# Mutating an antibody Fv against a chagasin-domain protein

The target was a proteinase inhibitor I42 chagasin domain-containing protein from Actinomycetes, possibly a single domain of it.

Target sequence: MADYVIEHAAAEVELETKPGETVLVVLEENATTGFRWAVAVAEGPVETVSSEYSPSAPGRPGAGGSREICLRTTRSGAAHVRLELARSWSGEIVDTMQITLRVS

Starting antibody Fv: VH: QVQLQQSGADLVRPGASVKLSCTASGFTMNNYFMHWVKQRPEQGLEWIGRIIPNQGSTKYAPKFQDKATLTADTSSNTAYLQLSSLTSEDTAVYYCGRSLDLKSWGQGTTLTVSS VL: DIVMTQSQKLMSTSVGDRVSITCKASQIDGNFVAWYQQKPGQSPKPLIYLASSRYTGVPDRFTGSGSGTDFTLTINNVQSDDLADYFCLQYFTDPKTFGAGTKLELK

Predicted structure:
């Protein structure tokens, strides 16, 4: 279970975490489009723990699945992660999300 | 369009207190740390502290620990800087800023402390 | 506290020139450095974050570089509108600290 859960309701989010805590980022992704969420920039004491696709749940009509990216902070300081929804074969970017962490 | 609208210039006497405001539009403060910065011509830019608005959590630079109080009202999307026991050293322009990297700045509030 | 040193207080230049403004951190672990432009009577305008990333709307002639403790803001093809004070900021640790600034003027 992640210590924090954020959804792509805003293009930018800031959080304060303690070292070792996890942040689960839940992003809408339709596997058939070729666009995929990925970590494009990771700066500072943060690491990507996992990136997993989950199919639509019954309560999400008409949507594809979701991409769940789990981040972990490792030591005090500042961290920055930019996520991009991009087509793997062309590199075209159609959405972004930025996450800024103060690790205390 | 992101904007930080600060309260107007203020002229106050030594020993008084003042409360400066910073109202955000184009974003919800809950998603960001909000910061205050002091600027004087000879001393440059100094970070006062920050507040995490949805939690009320604050952190201050040591020299402002006993001078400044940061609060926020998320329902009005407004951050506040209260300065106490004013002296001539508090005469400055005060900015609010959004995010750890200060990616947005208010227009500044000029505070003059004069006898 | 991290001290941000801008050794150049004043730089004279001409329109069309290339100018490099430096900033040295006393210590820093990562590229959490930002640059700002400020004109008289105005609030600082954000230019660069994460040492080298431009904020939206900042012209390509502004570039940031650096690693370790040495950071540089480069202005290519200087325009008259670029005459201002320039400040660096470290935001890796609290308290955030600013450089003292570099004034860019026409000769």

The site lay mostly on strands. The heavy chain faced an acidic stretch carrying target Glu12, Glu14 and Glu16, while the light chain covered target Glu43, Gly44 and the segment from Gly77 to His80. Both chains reached target Arg102. Numbering is sequential along each chain.

All structures and mutation effects were inferred from computational predictions, not measured.

## Trial 1: heavy-chain F33L

The predicted call on heavy-chain F33L was far worse than the starting design. In CDR-H1, Phe33 had lain against target Glu14, Leu15, Glu16 and Arg102, with a backbone hydrogen bond to Glu14. The variant could not be placed reliably, perhaps because leucine was too small to span that surface.

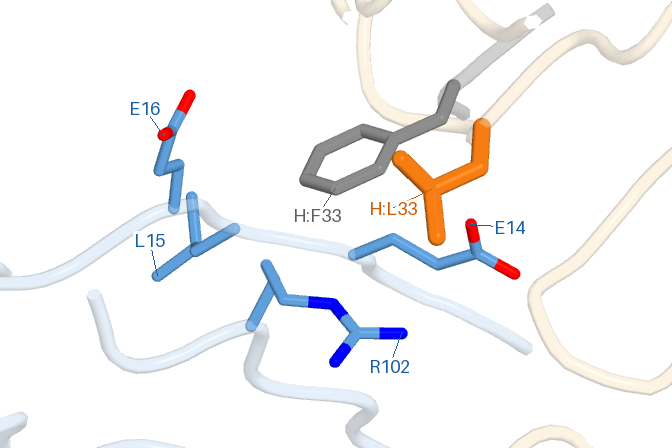
Heavy-chain F33L beside target Glu14, Leu15, Glu16 and Arg102, with the old side chain gray, the new one orange and the target residues blue. These views use one predicted model apiece and draw its polar contacts as dashes; the text follows the consensus of the predictions, so the two can differ.

## Trial 2: heavy-chain I52L

For the heavy-chain I52L variant, predicted affinity rose relative to the running best. Ile52 in CDR-H2 had touched target Glu16, and leucine reached Leu15 as well, suggesting that moving the branch point outward improved the fit. Heavy-chain Ser99 also gained a hydrogen bond to target Glu14, although heavy-chain Arg50 came near the like-charged target Arg102. I52L was carried forward.

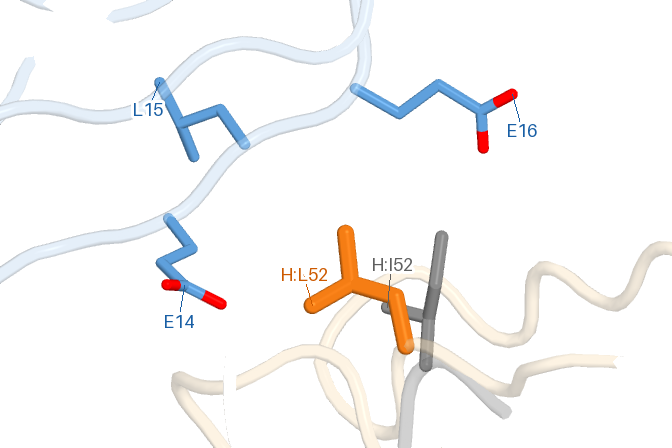
Heavy-chain I52L beside target Glu14, Leu15 and Glu16.

## Trial 3: light-chain F32Y

The light-chain F32Y variant, set against the running best, was predicted to be a much weaker binder. Phe32 in CDR-L1 had rested on target Glu43, Gly44, Ala78 and Ala79. Tyrosine gave no dependable complex; a ring lying against such small residues may have had no room for a hydroxyl.

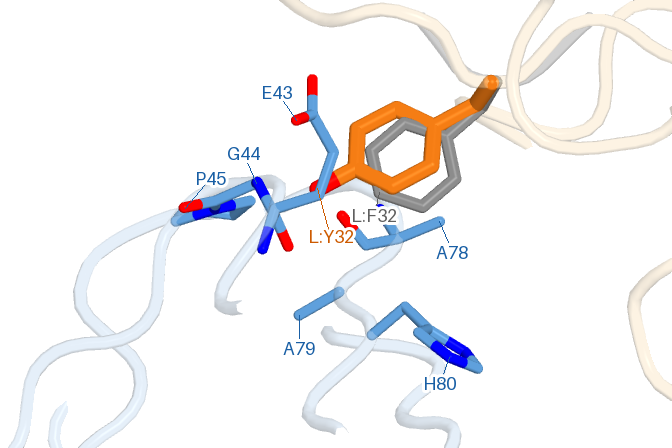
Light-chain F32Y laid onto the earlier pose, with target Glu43 to Pro45 and Ala78 to His80.

## Trial 4: heavy-chain S99Y

In the heavy-chain S99Y variant, the modelled interaction was preserved at about the same strength. This CDR-H3 residue traded its hydrogen bond to target Glu14 for one to Glu12 and packed against both. However, heavy-chain Arg98 lost its salt bridge to target Glu12, and the hydrogen bond from heavy-chain Tyr32 shifted to that glutamate's backbone. Gains and losses apparently cancelled, and serine stayed.

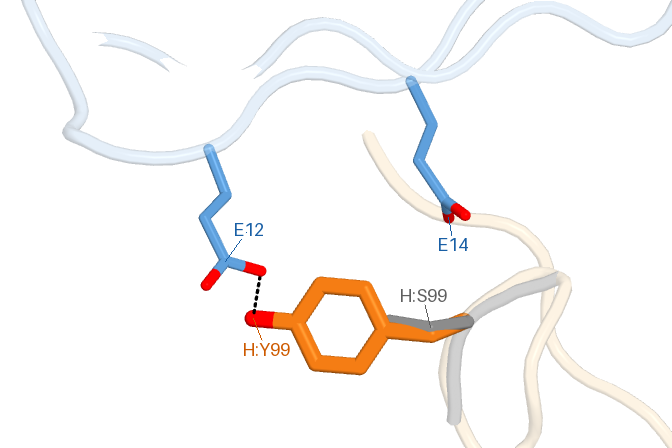
Heavy-chain S99Y with target Glu12 and Glu14.

## Trial 5: light-chain F32K

Light-chain F32K behaved in the prediction as a severely compromised binder, and its position on the target was uncertain. Lysine could in principle pair with target Glu43, but a flexible, charged chain was probably a poor replacement for the ring covering Gly44, Ala78 and Ala79.

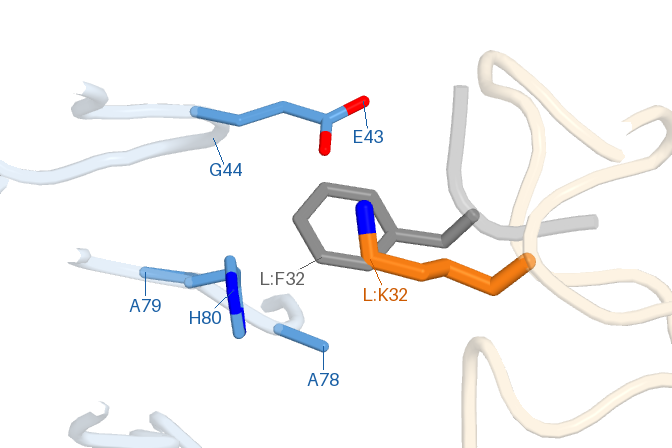
Light-chain F32K with target Glu43, Gly44 and Ala78 to His80.

## Trial 6: heavy-chain S99V

The computed call on heavy-chain S99V was no real difference. Valine replaced the hydrogen bond to target Glu14 with packing on the same residue, and heavy-chain Tyr32 again switched to the backbone of target Glu12. The serine hydroxyl thus seemed dispensable, but valine offered no advantage and was not kept.

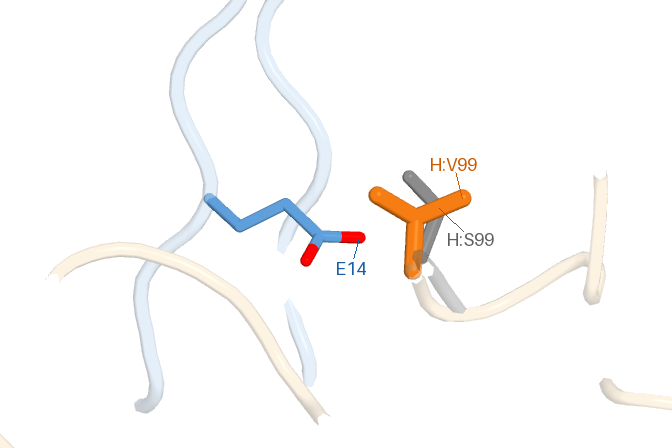
Heavy-chain S99V with target Glu14.

## Trial 7: light-chain L50F

For the light-chain L50F variant, predicted affinity fell below the running best. Leu50 in CDR-L2 had contacted target Glu43 and His80, whereas phenylalanine kept only His80. The larger, rigid ring may have fitted poorly, and the separation of heavy-chain Arg50 from target Arg102 did not make up for it.

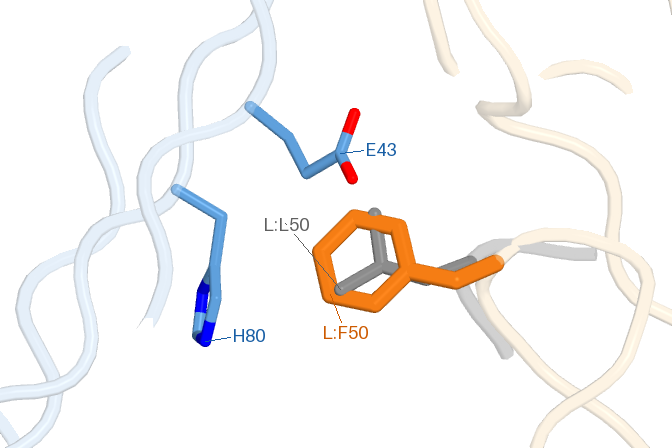
Light-chain L50F with target Glu43 and His80.

## Trial 8: light-chain N31K

Set against the running best, light-chain N31K was predicted to be a stronger binder. Asn31 in CDR-L1 had made a backbone hydrogen bond to target Glu43; lysine, longer and positively charged, formed a salt bridge with it. That pairing apparently outweighed the loss of the bridge between light-chain Asp29 and target Arg75. N31K joined I52L in the running best.

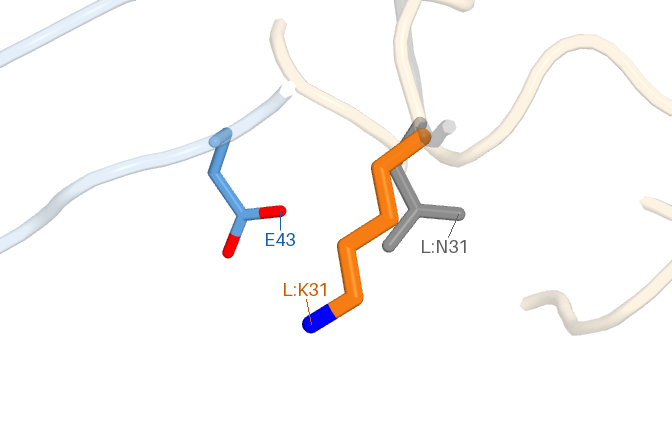
Light-chain N31K with target Glu43.

## Trial 9: light-chain F92E

In the light-chain F92E variant, predicted binding was essentially preserved. Phe92 in CDR-L3 had packed against target Pro45, Gly77 and Ala78. Glutamate gave up those contacts but retained the backbone hydrogen bonds to target Ala78 and Arg102, suggesting that the main chain mattered more here than the ring. The mutation was not adopted.

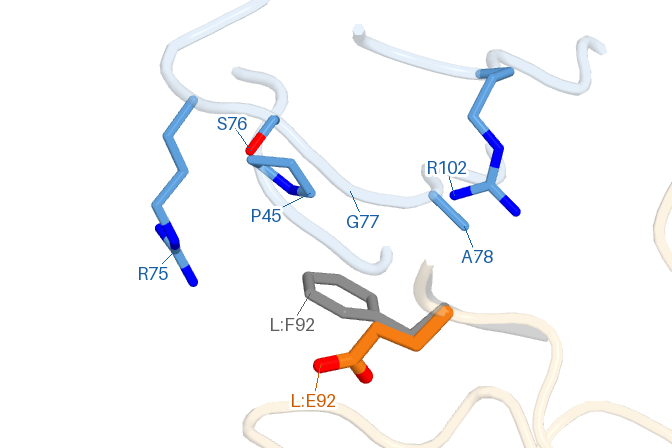
Light-chain F92E with target Pro45, Arg75 to Ala78 and Arg102.

## Trial 10: heavy-chain L100F

Heavy-chain L100F behaved, as modelled, about like the running best. Leu100 in CDR-H3 had leaned on target Thr100 and Arg102; phenylalanine added Ala78, Leu101 and a backbone hydrogen bond to Glu14. Possibly offsetting this, heavy-chain Phe33 lost its packing on target Glu16, and heavy-chain Ser99 its bond to target Glu14. Leucine stayed.

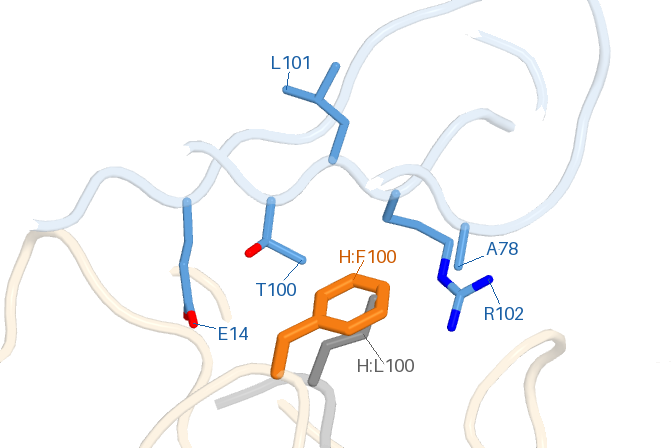
Heavy-chain L100F with target Glu14, Ala78 and Thr100 to Arg102.

## Trial 11: light-chain F32Y

The predicted call on light-chain F32Y, now next to Lys31, was far worse. Once more no reliable arrangement emerged, so the neighbouring lysine evidently did not help tyrosine take over the contacts around target Gly44 and Ala78.

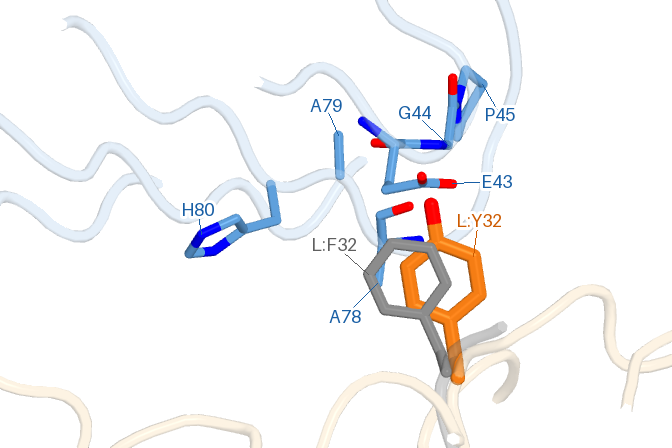
Light-chain F32Y laid onto the earlier pose, near target Glu43 to Pro45 and Ala78 to His80.

## Trial 12: heavy-chain S99D

For the heavy-chain S99D variant, expected affinity fell sharply, and the complex could not be modelled with confidence. Serine had bonded to target Glu14, with Glu12 nearby. Since neutral tyrosine and valine were both tolerated, repulsion between aspartate and those glutamates was a likelier cause than size or the missing hydroxyl.

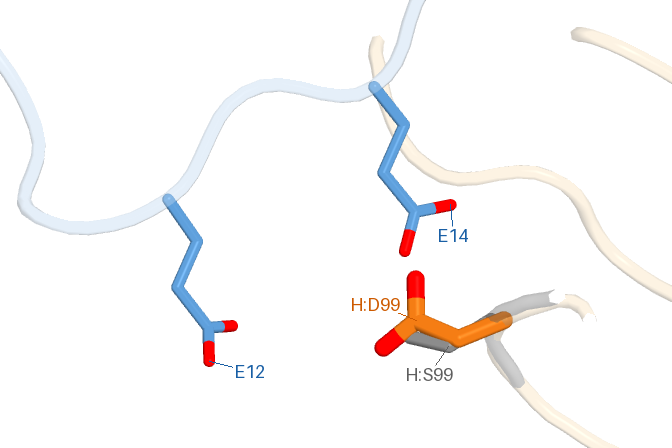
Heavy-chain S99D laid onto the earlier pose, with target Glu12 and Glu14.

## Trial 13: heavy-chain L100Y

The heavy-chain L100Y variant, set against the running best, was a far weaker binder in the prediction. Tyrosine kept leucine's contacts with target Thr100 and Arg102 and made much the same trades as phenylalanine. Unlike phenylalanine, it missed target Leu101, and light-chain Tyr91 lost its backbone hydrogen bond to target Arg102. Accommodating the hydroxyl may have disturbed the region where both chains met that arginine.

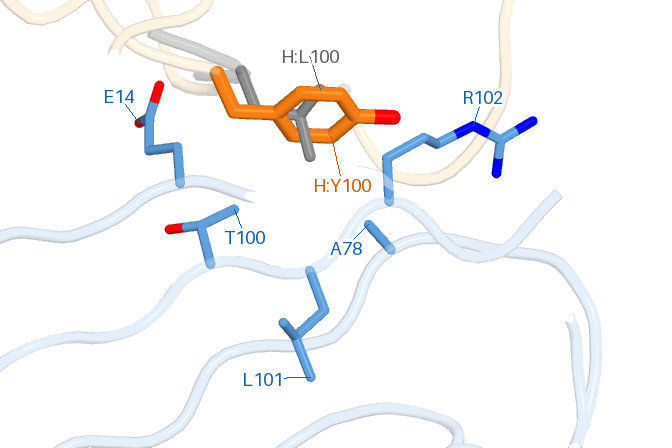
Heavy-chain L100Y with target Glu14, Ala78 and Thr100 to Arg102.

## Trial 14: light-chain F32L

In the light-chain F32L variant, the computed interaction was greatly weakened. Leucine held target Glu43 and Ala78 but not Gly44 or Ala79. Light-chain Phe92 also lost its packing on target Gly77 and Ala78, and light-chain Tyr91 its bond to target Arg102. Extra contact between light-chain Lys31 and target Glu43 did not compensate. Hydrophobicity alone seemed insufficient, and the ring may also have helped seat CDR-L3.

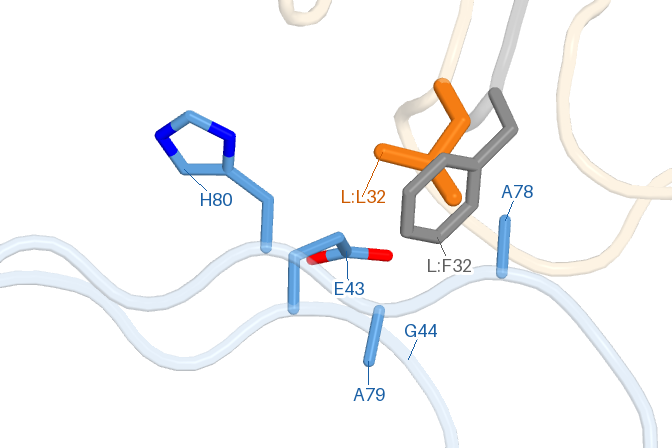
Light-chain F32L with target Glu43, Gly44 and Ala78 to His80.

## Trial 15: heavy-chain F33I

Heavy-chain F33I behaved as a badly compromised binder in the prediction, with no trustworthy placement. Like leucine, isoleucine probably could not reproduce the flat face that phenylalanine presented to target Glu14, Leu15, Glu16 and Arg102.

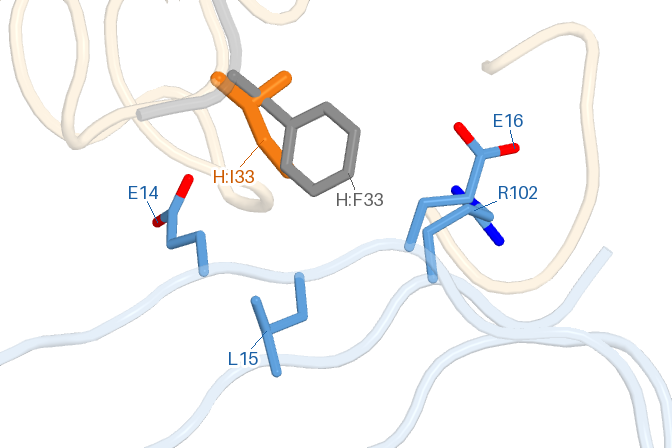
Heavy-chain F33I laid onto the earlier pose, with target Glu14 to Glu16 and Arg102.

## Trial 16: heavy-chain F33Y

The computed call on heavy-chain F33Y was far worse. The geometry was too uncertain for contacts to explain this. Aromaticity alone was apparently not enough, and the space between target Glu14, Glu16 and Arg102 may have had no place for a hydroxyl.

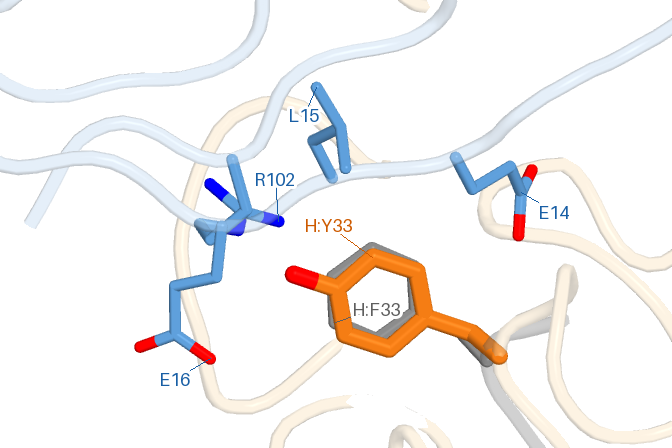
Heavy-chain F33Y with target Glu14 to Glu16 and Arg102.

## Trial 17: light-chain D94E

For the light-chain D94E variant, predicted affinity rose above the running best. Asp94 in CDR-L3 had already formed a salt bridge with target Arg102. Glutamate kept it and also packed against the arginine, while heavy-chain Arg50 no longer sat close to that like charge. The extra methylene plausibly allowed a more comfortable pairing. D94E was carried forward.

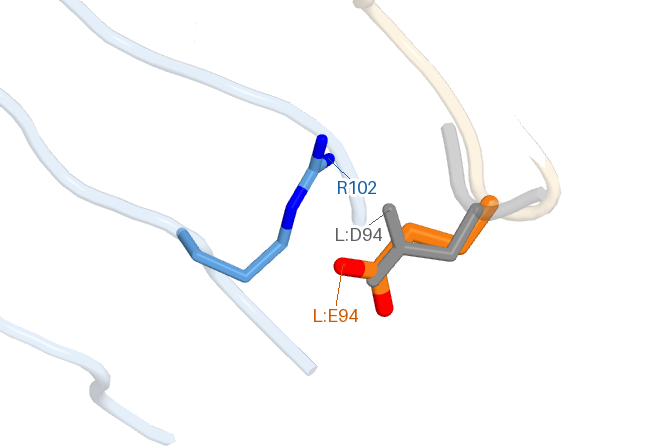
Light-chain D94E with target Arg102.

## Trial 18: light-chain T93E

Set against the running best, light-chain T93E was predicted to be a roughly equivalent binder. Both threonine and glutamate at this CDR-L3 position only grazed target Arg102, so the new charge apparently found no partner. It was not kept.

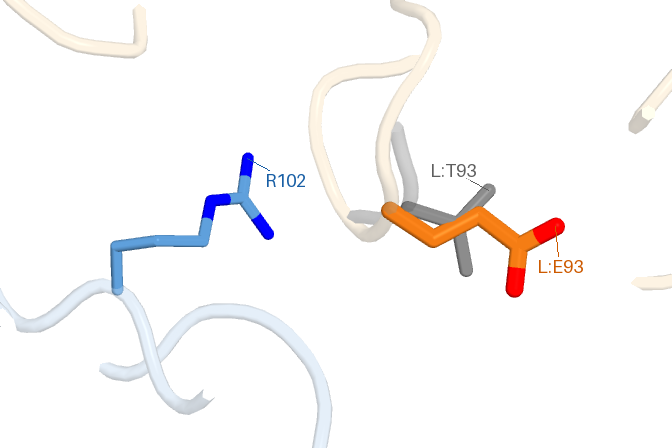
Light-chain T93E with target Arg102.

## The design with I52L, N31K and D94E

The overall best combined heavy-chain I52L with light-chain N31K and D94E. It was predicted to bind far better than the start, with a confidently modelled interface.

Final sequence: VH: QVQLQQSGADLVRPGASVKLSCTASGFTMNNYFMHWVKQRPEQGLEWIGRILPNQGSTKYAPKFQDKATLTADTSSNTAYLQLSSLTSEDTAVYYCGRSLDLKSWGQGTTLTVSS VL: DIVMTQSQKLMSTSVGDRVSITCKASQIDGKFVAWYQQKPGQSPKPLIYLASSRYTGVPDRFTGSGSGTDFTLTINNVQSDDLADYFCLQYFTEPKTFGAGTKLELK

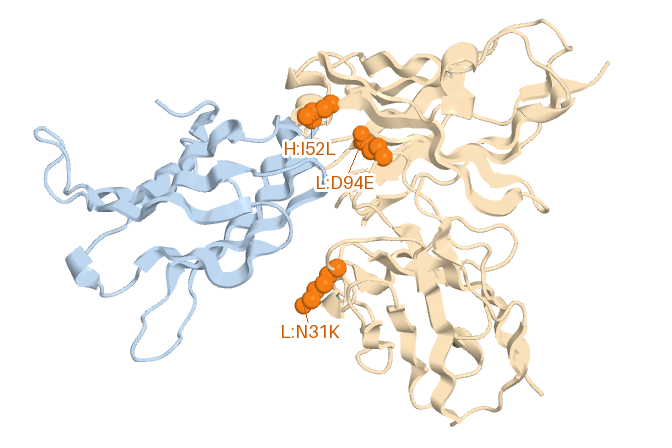
The whole final complex, with the target pale blue, the binder pale orange and the mutated side chains as orange spheres.

## What this target wants from a binder

The predictions favored phenylalanine at heavy-chain 33 and light-chain 32 as the apparent anchors. Every replacement tried, even tyrosine, carried a large penalty. Around them, leucine was preferred to isoleucine at heavy-chain 52 and to phenylalanine at light-chain 50, while heavy-chain 100 accepted leucine or phenylalanine but not tyrosine.

They also favored complementary charges with enough reach: lysine at light-chain 31 for target Glu43, and glutamate at light-chain 94 for target Arg102. Along the acidic strand, heavy-chain Arg98 and Lys103 paired with target Glu12, and heavy-chain Arg50 with target Glu16, though none of these was mutated.

Acidic side chains were tolerated without benefit at light-chain 92, which bonded through its backbone, and at the peripheral light-chain 93. Heavy-chain 99 accepted neutral residues of quite different sizes, but the predictions argued strongly against a negative charge there, facing the target's glutamates.